Side-chain edits in a minibinder against an archaeal PIN domain protein

The starting design is a 64-residue minibinder that rests its second and third helices against the target, a PIN domain-containing protein from unclassified Euryarchaeota. All structures and binding changes here are computed, not measured in the lab.

Target sequence: MKVFLDANAVLKRYVAERGSDAMARVFLAADGGRVSLHYSLWTLGECLGVLDRLDRQGRLAPGGLARGRRALLGESARLVRLGVLLIGPLRARLVRRSWTLLLKHRLYQADAVQIATALHARADVLLTSDARVAVAAAAEGLRTLDPETQGSEVAKMLRE

Starting binder: SKEKEKLKKIFRKFTDDELEAVFHAAMKAYNANDKDSKLGKKIFIVMHAAHEVYIKRVFKNLLK

The two are predicted to dock like this:
Amino acid sequence: MKVFLDANAVLKRYVAERGSDAMARVFLAADGGRVSLHYSLWTLGECLGVLDRLDRQGRLAPGGLARGRRALLGESARLVRLGVLLIGPLRARLVRRSWTLLLKHRLYQADAVQIATALHARADVLLTSDARVAVAAAAEGLRTLDPETQGSEVAKMLRE
Amino acid sequence: SKEKEKLKKIFRKFTDDELEAVFHAAMKAYNANDKDSKLGKKIFIVMHAAHEVYIKRVFKNLLK
């Protein structure tokens, strides 16, 4: 089972919010070798940017930015070492393929890159809480689940 | 795993661009083959060895 995470799904692991319990189960399943996780180098950049923005807005506890960065990068490196996480490179050809998607589905570039990366990795499921990404990915033939609203379905998927 | 560690020693001599190219090609080949076959298992080892070296190097610079 190849599970692709967009940036909002990854962030739920490191910033407590709606869907964090579902994402904790996903990461636990990956740690146990039950699923493989996928995201892109672009995804990491987005997550780092959101952590910085939350800190600037006063929405992280003191030291929360440093802890969040360390948790994201440290856990990602550990899961890569375990062979259960692949972080897709951002190649020019992939970016160009994303332009077709963004024109077809009227997406931001970042969202189109997420979908293009998931398609390139041949992901079985995309986890996202962005409705525009979910609709576009489904139109491209990807199964999508929203960890905020479909926690039961995420748990069921991890047992497949 | 001993195979992966030998490959990692070789890959540590590669540039970031070379590692990215190796990983990309290996991932495409892995996805195009039967993952349970002898060939698929060997491609997996190459893919993960290159990936691990690349990610460790990139993240080390970010954590400084």
């Amino acid at each position: 089972m190849k599970v692709f995470l967009d940036a909002n799904a990854v962030l739920k692991r490191y910033v407590a919010e709606r869907g964090s319990d579902a994402m904790a189960r996903v990461f636990l399943a990956a740690d146990g070798g039950r699923v493989s996780l996928h995201y892109s180098l672009w995804t990491l950049g987005e997550c780092l940017g959101v952590l910085d923005r939350l800190d600037r807005q006063g929405r992280l506890a003191p030291g929360g930015l440093a802890r969040g960065r360390r948790a994201l990068l440290g856990e990602s490196a550990r899961l890569v070492r375990l062979g259960v996480l692949l972080i897709g490179p951002l190649r020019a050809r992939l970016v160009r393929r994303s332009w077709t998607l963004l024109l077809k589905h009227r997406l931001y570039q970042a969202d189109a890159v997420q979908i293009a990366t998931a398609l390139h990795a041949r992901a079985d499921v995309l986890l996202t809480s962005d409705a525009r990404v979910a609709v576009a990915a489904a139109a491209e033939g990807l199964r999508t689940l929203d960890p905020e609203t479909q926690g039961s379905e995420v748990a069921k998927m991890l047992r497949e | 795993s001993k195979e992966k560690e030998k490959l990692k020693k070789i890959f540590r001599k590669f540039t970031d661009d070379e590692l990215e190219a190796v990983f990309h090609a290996a991932m495409k080949a892995y996805n195009a083959n039967d993952k349970d076959s002898k060939l698929g298992k060997k491609i997996f080892i190459v893919m993960h060895a290159a990936h691990e070296v690349y990610i460790k190097r990139v993240f080390k610079n970010l954590l400084k």

Binder helix 2 lies by target Pro89 and Arg91, while helix 3 crosses the target strand bearing Leu86 and Ile87 and the target helix bearing Leu73 and Val80. Each binder mutant is made from and compared with the baseline, the best design so far.

Problem: On helix 3, His51 touches target Val80, Leu86 and Ile87 and hydrogen-bonds to the Ile87 backbone. Does leucine in place of His51 strengthen binding?

Solution: No, predicted binding gets far weaker. The mutant has no reliable placement, perhaps because leucine cannot supply that hydrogen bond.

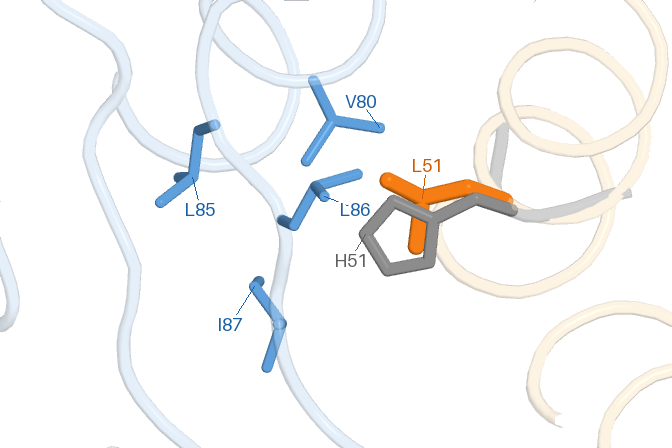
Leucine (orange) in place of His51 (gray), overlaid on the baseline pose, with target Val80, Leu86 and Ile87 (blue). Dashes in these pictures mark polar contacts in a single prediction; the text counts only contacts that most of the models share.

Problem: His48, on helix 3, rests on target Gly83. Is binding preserved with phenylalanine in place of His48?

Solution: Yes, predicted binding is essentially preserved, and the baseline stands. The ring also reaches target Val80, Leu85 and Leu86, to no clear benefit.

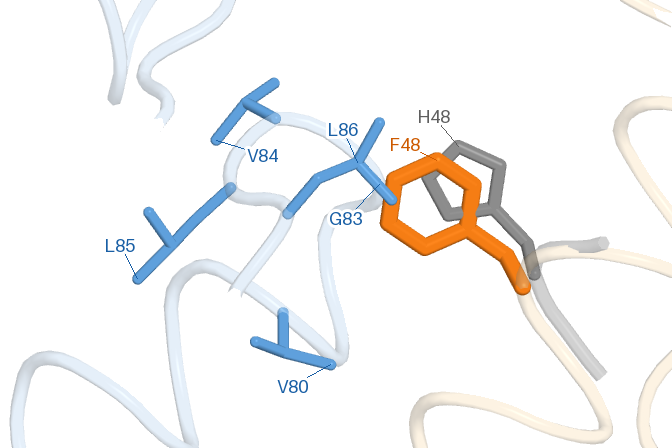
Phenylalanine in place of His48, with target Val80, Gly83, Leu85 and Leu86.

Problem: His24, on helix 2, lies against target Arg91. Does tyrosine in place of His24 affect binding at all?

Solution: Yes, it strengthens predicted binding, and this mutant becomes the baseline. Tyrosine adds contacts with target Gly88, Pro89 and His120 and hydrogen-bonds to the Pro89 backbone. Its larger, hydroxyl-tipped ring probably fits this loop better.

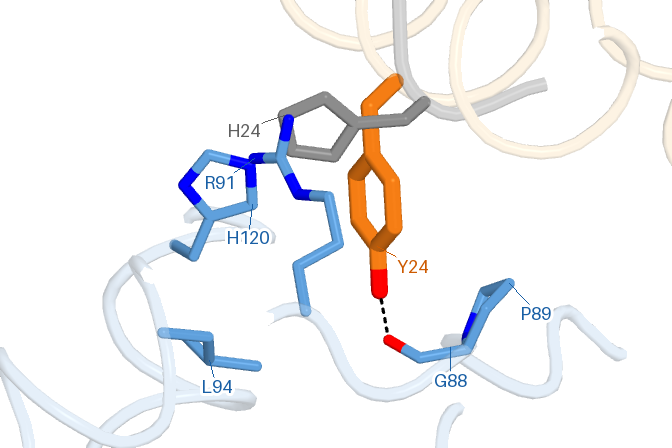
Tyrosine in place of His24, with target Gly88, Pro89, Arg91 and His120.

Problem: Binder His51 still bonds to the backbone of target Ile87. Does the mutant with tyrosine in place of His51 bind less well than the baseline?

Solution: Yes, it is predicted to bind far less well, with no dependable bound arrangement. Tyrosine can hydrogen-bond, but is probably too long for this spot.

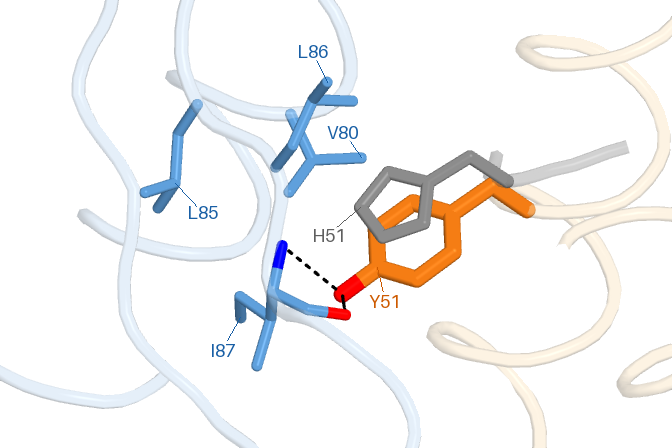
Tyrosine in place of His51, with target Val80, Leu86 and Ile87.

Problem: Phe23, on helix 2, covers target Leu86 and Pro89. Does arginine in place of Phe23 strengthen binding?

Solution: No, predicted binding stays about the same, so phenylalanine remains. Arginine hydrogen-bonds to the backbone of target Ile87, while binder Tyr24 loses its bond to target Pro89. Gains and losses may cancel.

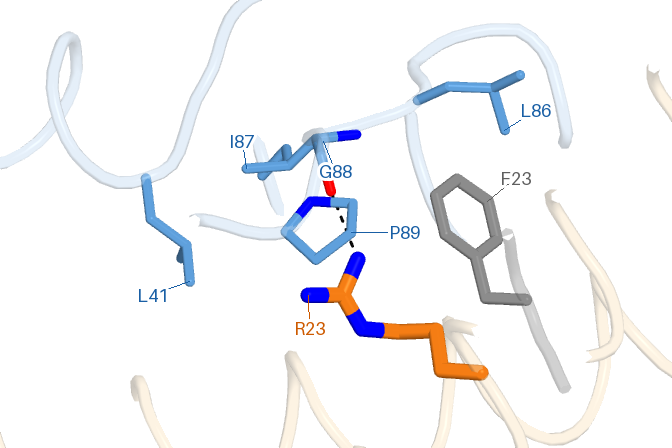
Arginine in place of Phe23, with target Leu86, Ile87 and Pro89.

Problem: Binder His51 combines its bond to target Ile87 with packing against that residue, Val80 and Leu86. Is binding preserved with asparagine in place of His51?

Solution: Predicted binding is preserved and improved, and asparagine joins the baseline. It keeps the Leu86 contact and the backbone bond, suggesting that a compact polar group matters more here than broad packing.

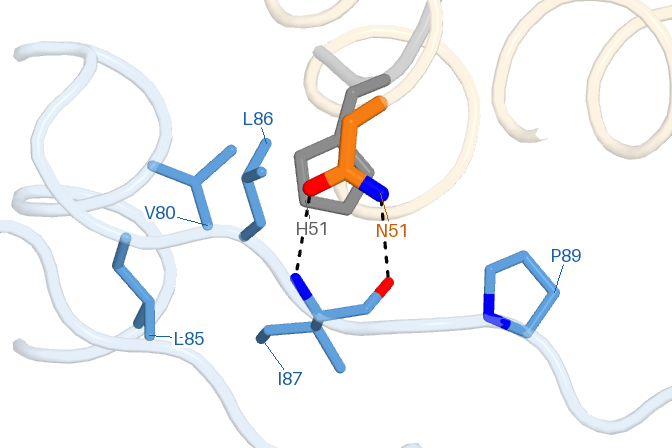
Asparagine in place of His51, with target Val80, Leu86 and Ile87.

Problem: Binder Phe23, Tyr24 and, on helix 3, Tyr54 all touch target Pro89. Do leucine in place of Phe23, phenylalanine in place of Tyr24 and glutamate in place of Tyr54 together change binding?

Solution: Yes, they greatly weaken predicted binding. Leu23 keeps the old contacts, Phe24 lacks the bond to Pro89, and Glu54 only grazes target Leu41. The missing hydroxyl or a charge beside nonpolar surface could be responsible, but no edit is isolated.

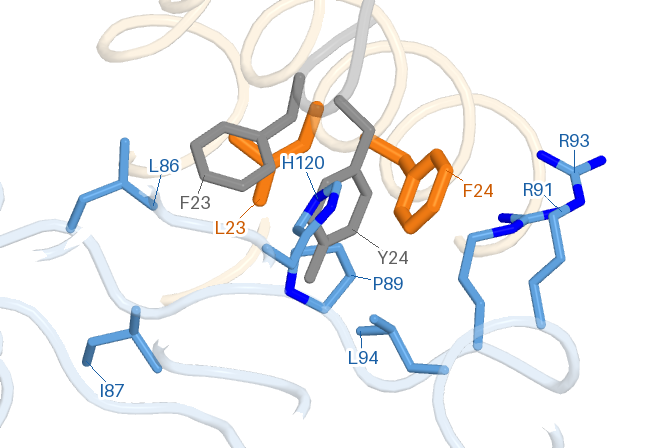
Leucine in place of Phe23 and phenylalanine in place of Tyr24, with target Leu86, Pro89 and His120.

Problem: Phe59, on helix 3, sits among target Leu44, Leu73, Ser76 and Ala77. Does the mutant with methionine in place of Phe59 bind less well?

Solution: No, it is predicted to bind about as well, though it is not adopted. Methionine touches only Leu73, so a flexible nonpolar chain may suffice.

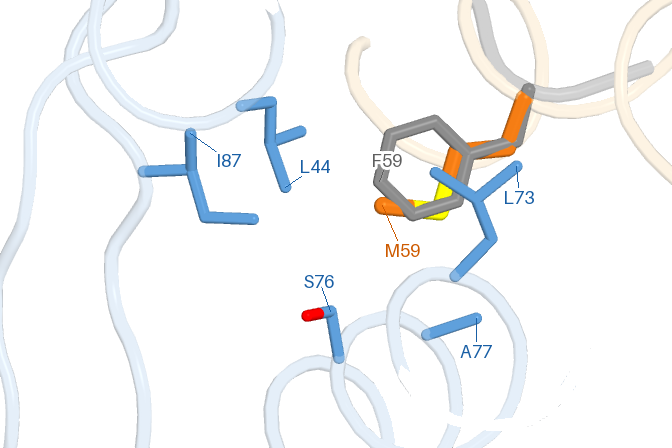
Methionine in place of Phe59, with target Leu44, Leu73, Ser76 and Ala77.

Problem: Met27, on helix 2, touches target His120 and Ala121; on helix 3, Met47 touches target Leu86 and Tyr54 target Pro89. Do glutamine in place of Met27, threonine in place of Met47 and isoleucine in place of Tyr54 strengthen binding?

Solution: Yes, they strengthen predicted binding, and all three enter the baseline. Each keeps its partners, while the binder's Tyr24 backbone gains a hydrogen bond to target His120 and binder Val58 meets target Leu41. The helices may seat better, though this mutant alone credits no single edit.

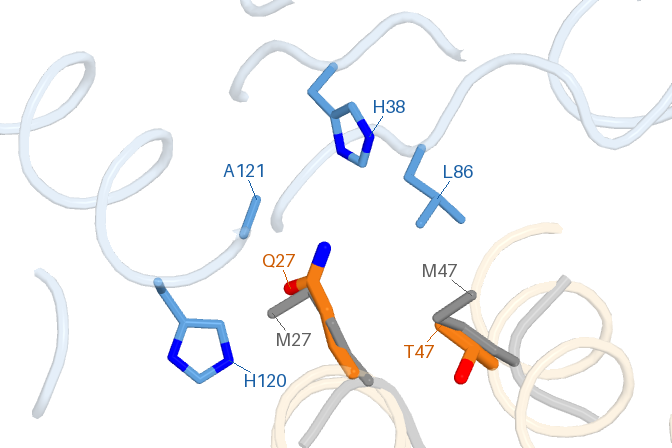
Glutamine in place of Met27 and threonine in place of Met47, with target Leu86, His120 and Ala121.

Problem: Lys4, on helix 1, hydrogen-bonds to the backbone of target Arg81. Is binding preserved with arginine in place of Lys4?

Solution: Yes, modelled binding is essentially preserved, and lysine stays. The bond shifts to the backbone of target Val80, apparently an even trade between long, positive side chains.

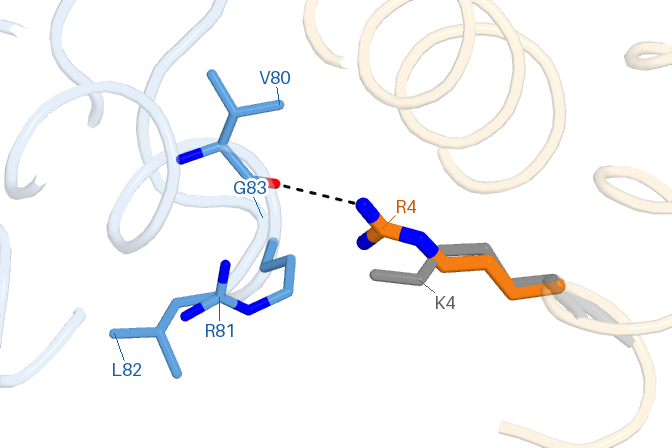
Arginine in place of Lys4, with target Val80 and Arg81.

Problem: Binder Asn51 touches target Leu86 and bonds to the Ile87 backbone. Does valine in place of Asn51 do anything to binding?

Solution: Yes, it sharply weakens predicted binding, leaving no trustworthy pose. Valine is compact but its side chain cannot hydrogen-bond, so small size alone seems insufficient.

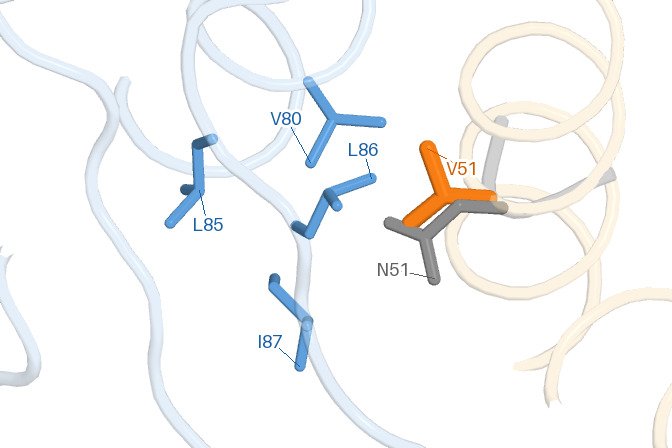
Valine in place of Asn51, overlaid on the baseline pose, with target Leu86 and Ile87.

Problem: On helix 3, Ile45 makes no lasting target contact, Ile54 touches target Pro89, and Phe59 covers the patch around target Leu73. Does the mutant with alanine in place of Ile45, tyrosine in place of Ile54 and methionine in place of Phe59 bind less well?

Solution: Yes, it is predicted to bind less well. Tyr54 reaches target Leu41 and Met59 keeps target Leu73 and Ala77, but binder Val58 leaves Leu41 and binder Tyr24 leaves Pro89. Those losses may explain the drop, without singling out an edit.

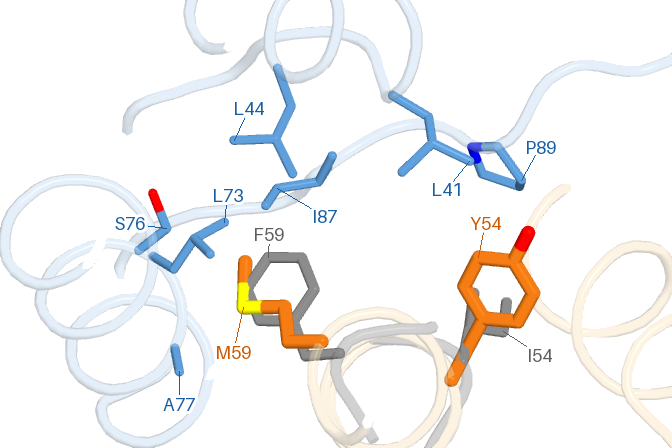
Tyrosine in place of Ile54 and methionine in place of Phe59, with target Leu41, Leu73 and Pro89.

Problem: Binder Ile54 rests on target Pro89. Does tyrosine in place of Ile54, by itself, strengthen binding?

Solution: No, predicted binding gets weaker. Tyrosine adds target Leu41, but binder Tyr24 and Val58 suffer the same losses as in the preceding mutant. The bulky ring probably displaces these neighbors.

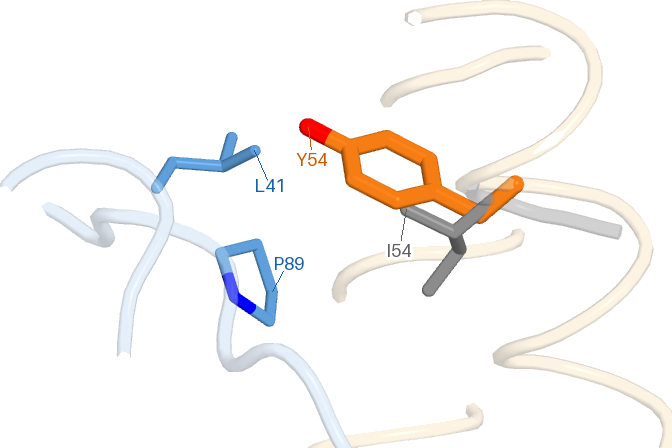
Tyrosine in place of Ile54, with target Leu41 and Pro89.

Problem: Binder Thr47 contacts target Leu86. Is binding preserved with valine in place of Thr47?

Solution: Yes, computed binding is essentially preserved, and threonine stays. The similarly shaped valine also touches Leu86, so the hydroxyl appears dispensable.

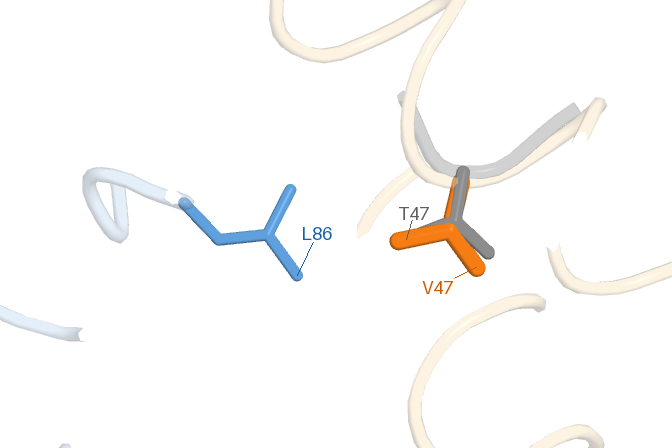
Valine in place of Thr47, with target Leu86.

Problem: On helix 2, Gln27 touches target His120 and Ala121, while Asn31 bonds to the Ala121 backbone and touches target Arg122. Lys56, on helix 3, has no consistent target partner. Do methionine in place of Gln27, histidine in place of Asn31 and serine in place of Lys56 change binding?

Solution: Yes, together they weaken predicted binding. His31 adds a hydrogen bond to target Lys2, but Met27 and the binder's Tyr24 backbone both lose His120, which may outweigh that gain.

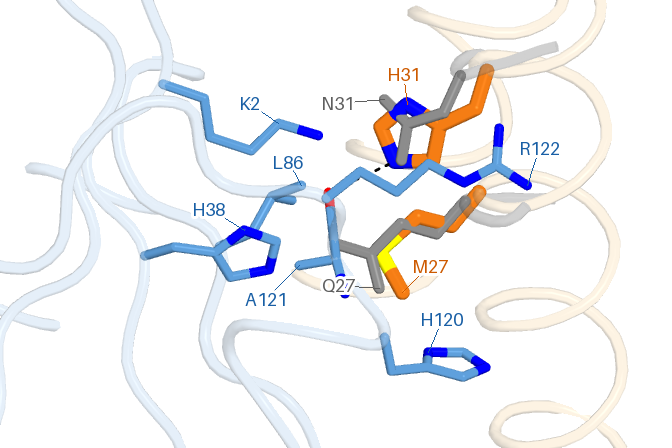
Methionine in place of Gln27 and histidine in place of Asn31, with target Lys2, His120, Ala121 and Arg122.

Problem: Binder Phe59 nestles against target Leu44, Leu73, Ser76 and Ala77. Does the mutant with tyrosine in place of Phe59 bind less well?

Solution: Yes, it is expected to bind less well. Tyrosine hydrogen-bonds to Ser76, but binder Leu62 loses Leu73. Since methionine is tolerated, this largely nonpolar patch probably accommodates the added hydroxyl poorly.

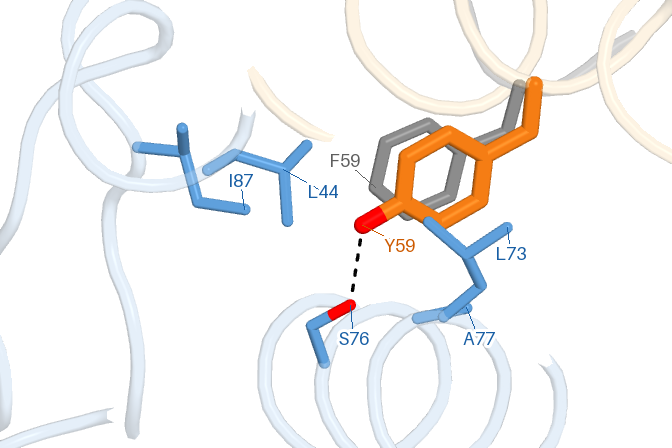
Tyrosine in place of Phe59, with target Leu44, Leu73, Ser76 and Ala77.

Problem: Binder Gln27 lies against target His120 and Ala121. Does methionine in place of Gln27, by itself, strengthen binding?

Solution: No, predicted binding gets weaker. Methionine keeps both contacts, but the binder's Tyr24 backbone loses its bond to His120. Glutamine's polar amide may support that arrangement.

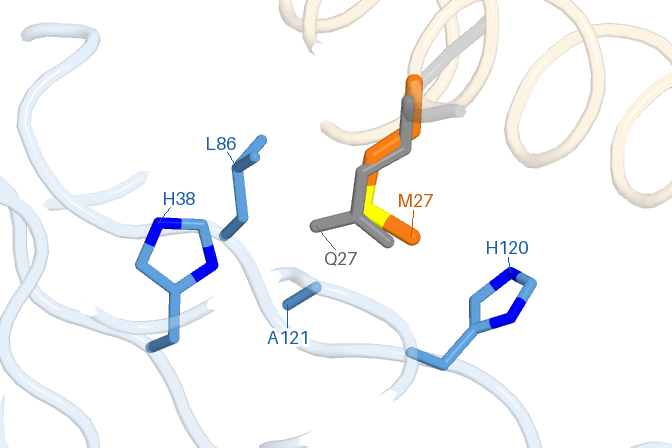
Methionine in place of Gln27, with target His120 and Ala121.

The best design overall carries Tyr24, Gln27, Thr47, Asn51 and Ile54. Its interface is confidently modelled, and it is predicted to bind far better than the start.

Final binder: SKEKEKLKKIFRKFTDDELEAVFYAAQKAYNANDKDSKLGKKIFIVTHAANEVIIKRVFKNLLK

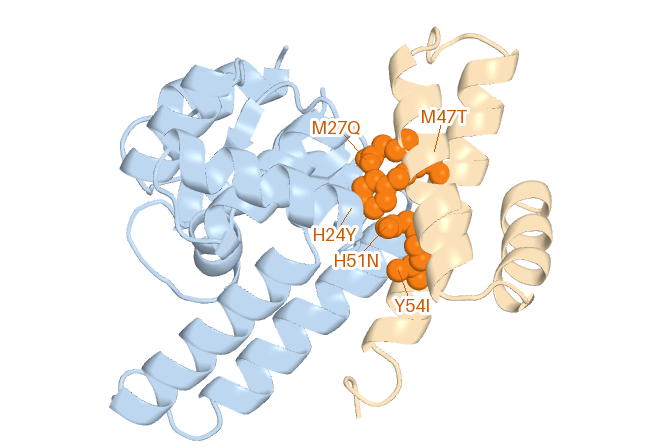
The final complex, with the target pale blue, the binder pale orange and side chains that differ from the start as orange spheres.

The predictions favor a binder that hydrogen-bonds to the target's backbone, with a compact asparagine at binder position 51 for target Ile87 and tyrosine at 24 for target Pro89. They prefer glutamine to methionine at 27, beside target His120, isoleucine to tyrosine at 54, and a nonpolar phenylalanine or methionine at 59, against target Leu73. Binder positions 4, 23, 47 and 48 tolerate the single edits tried.

The predictions most disfavor leucine, valine or tyrosine at 51, and the combination of leucine at 23, phenylalanine at 24 and glutamate at 54. Tyrosine at 54 or 59 also fares poorly, apparently because its new contact comes at the expense of neighboring ones.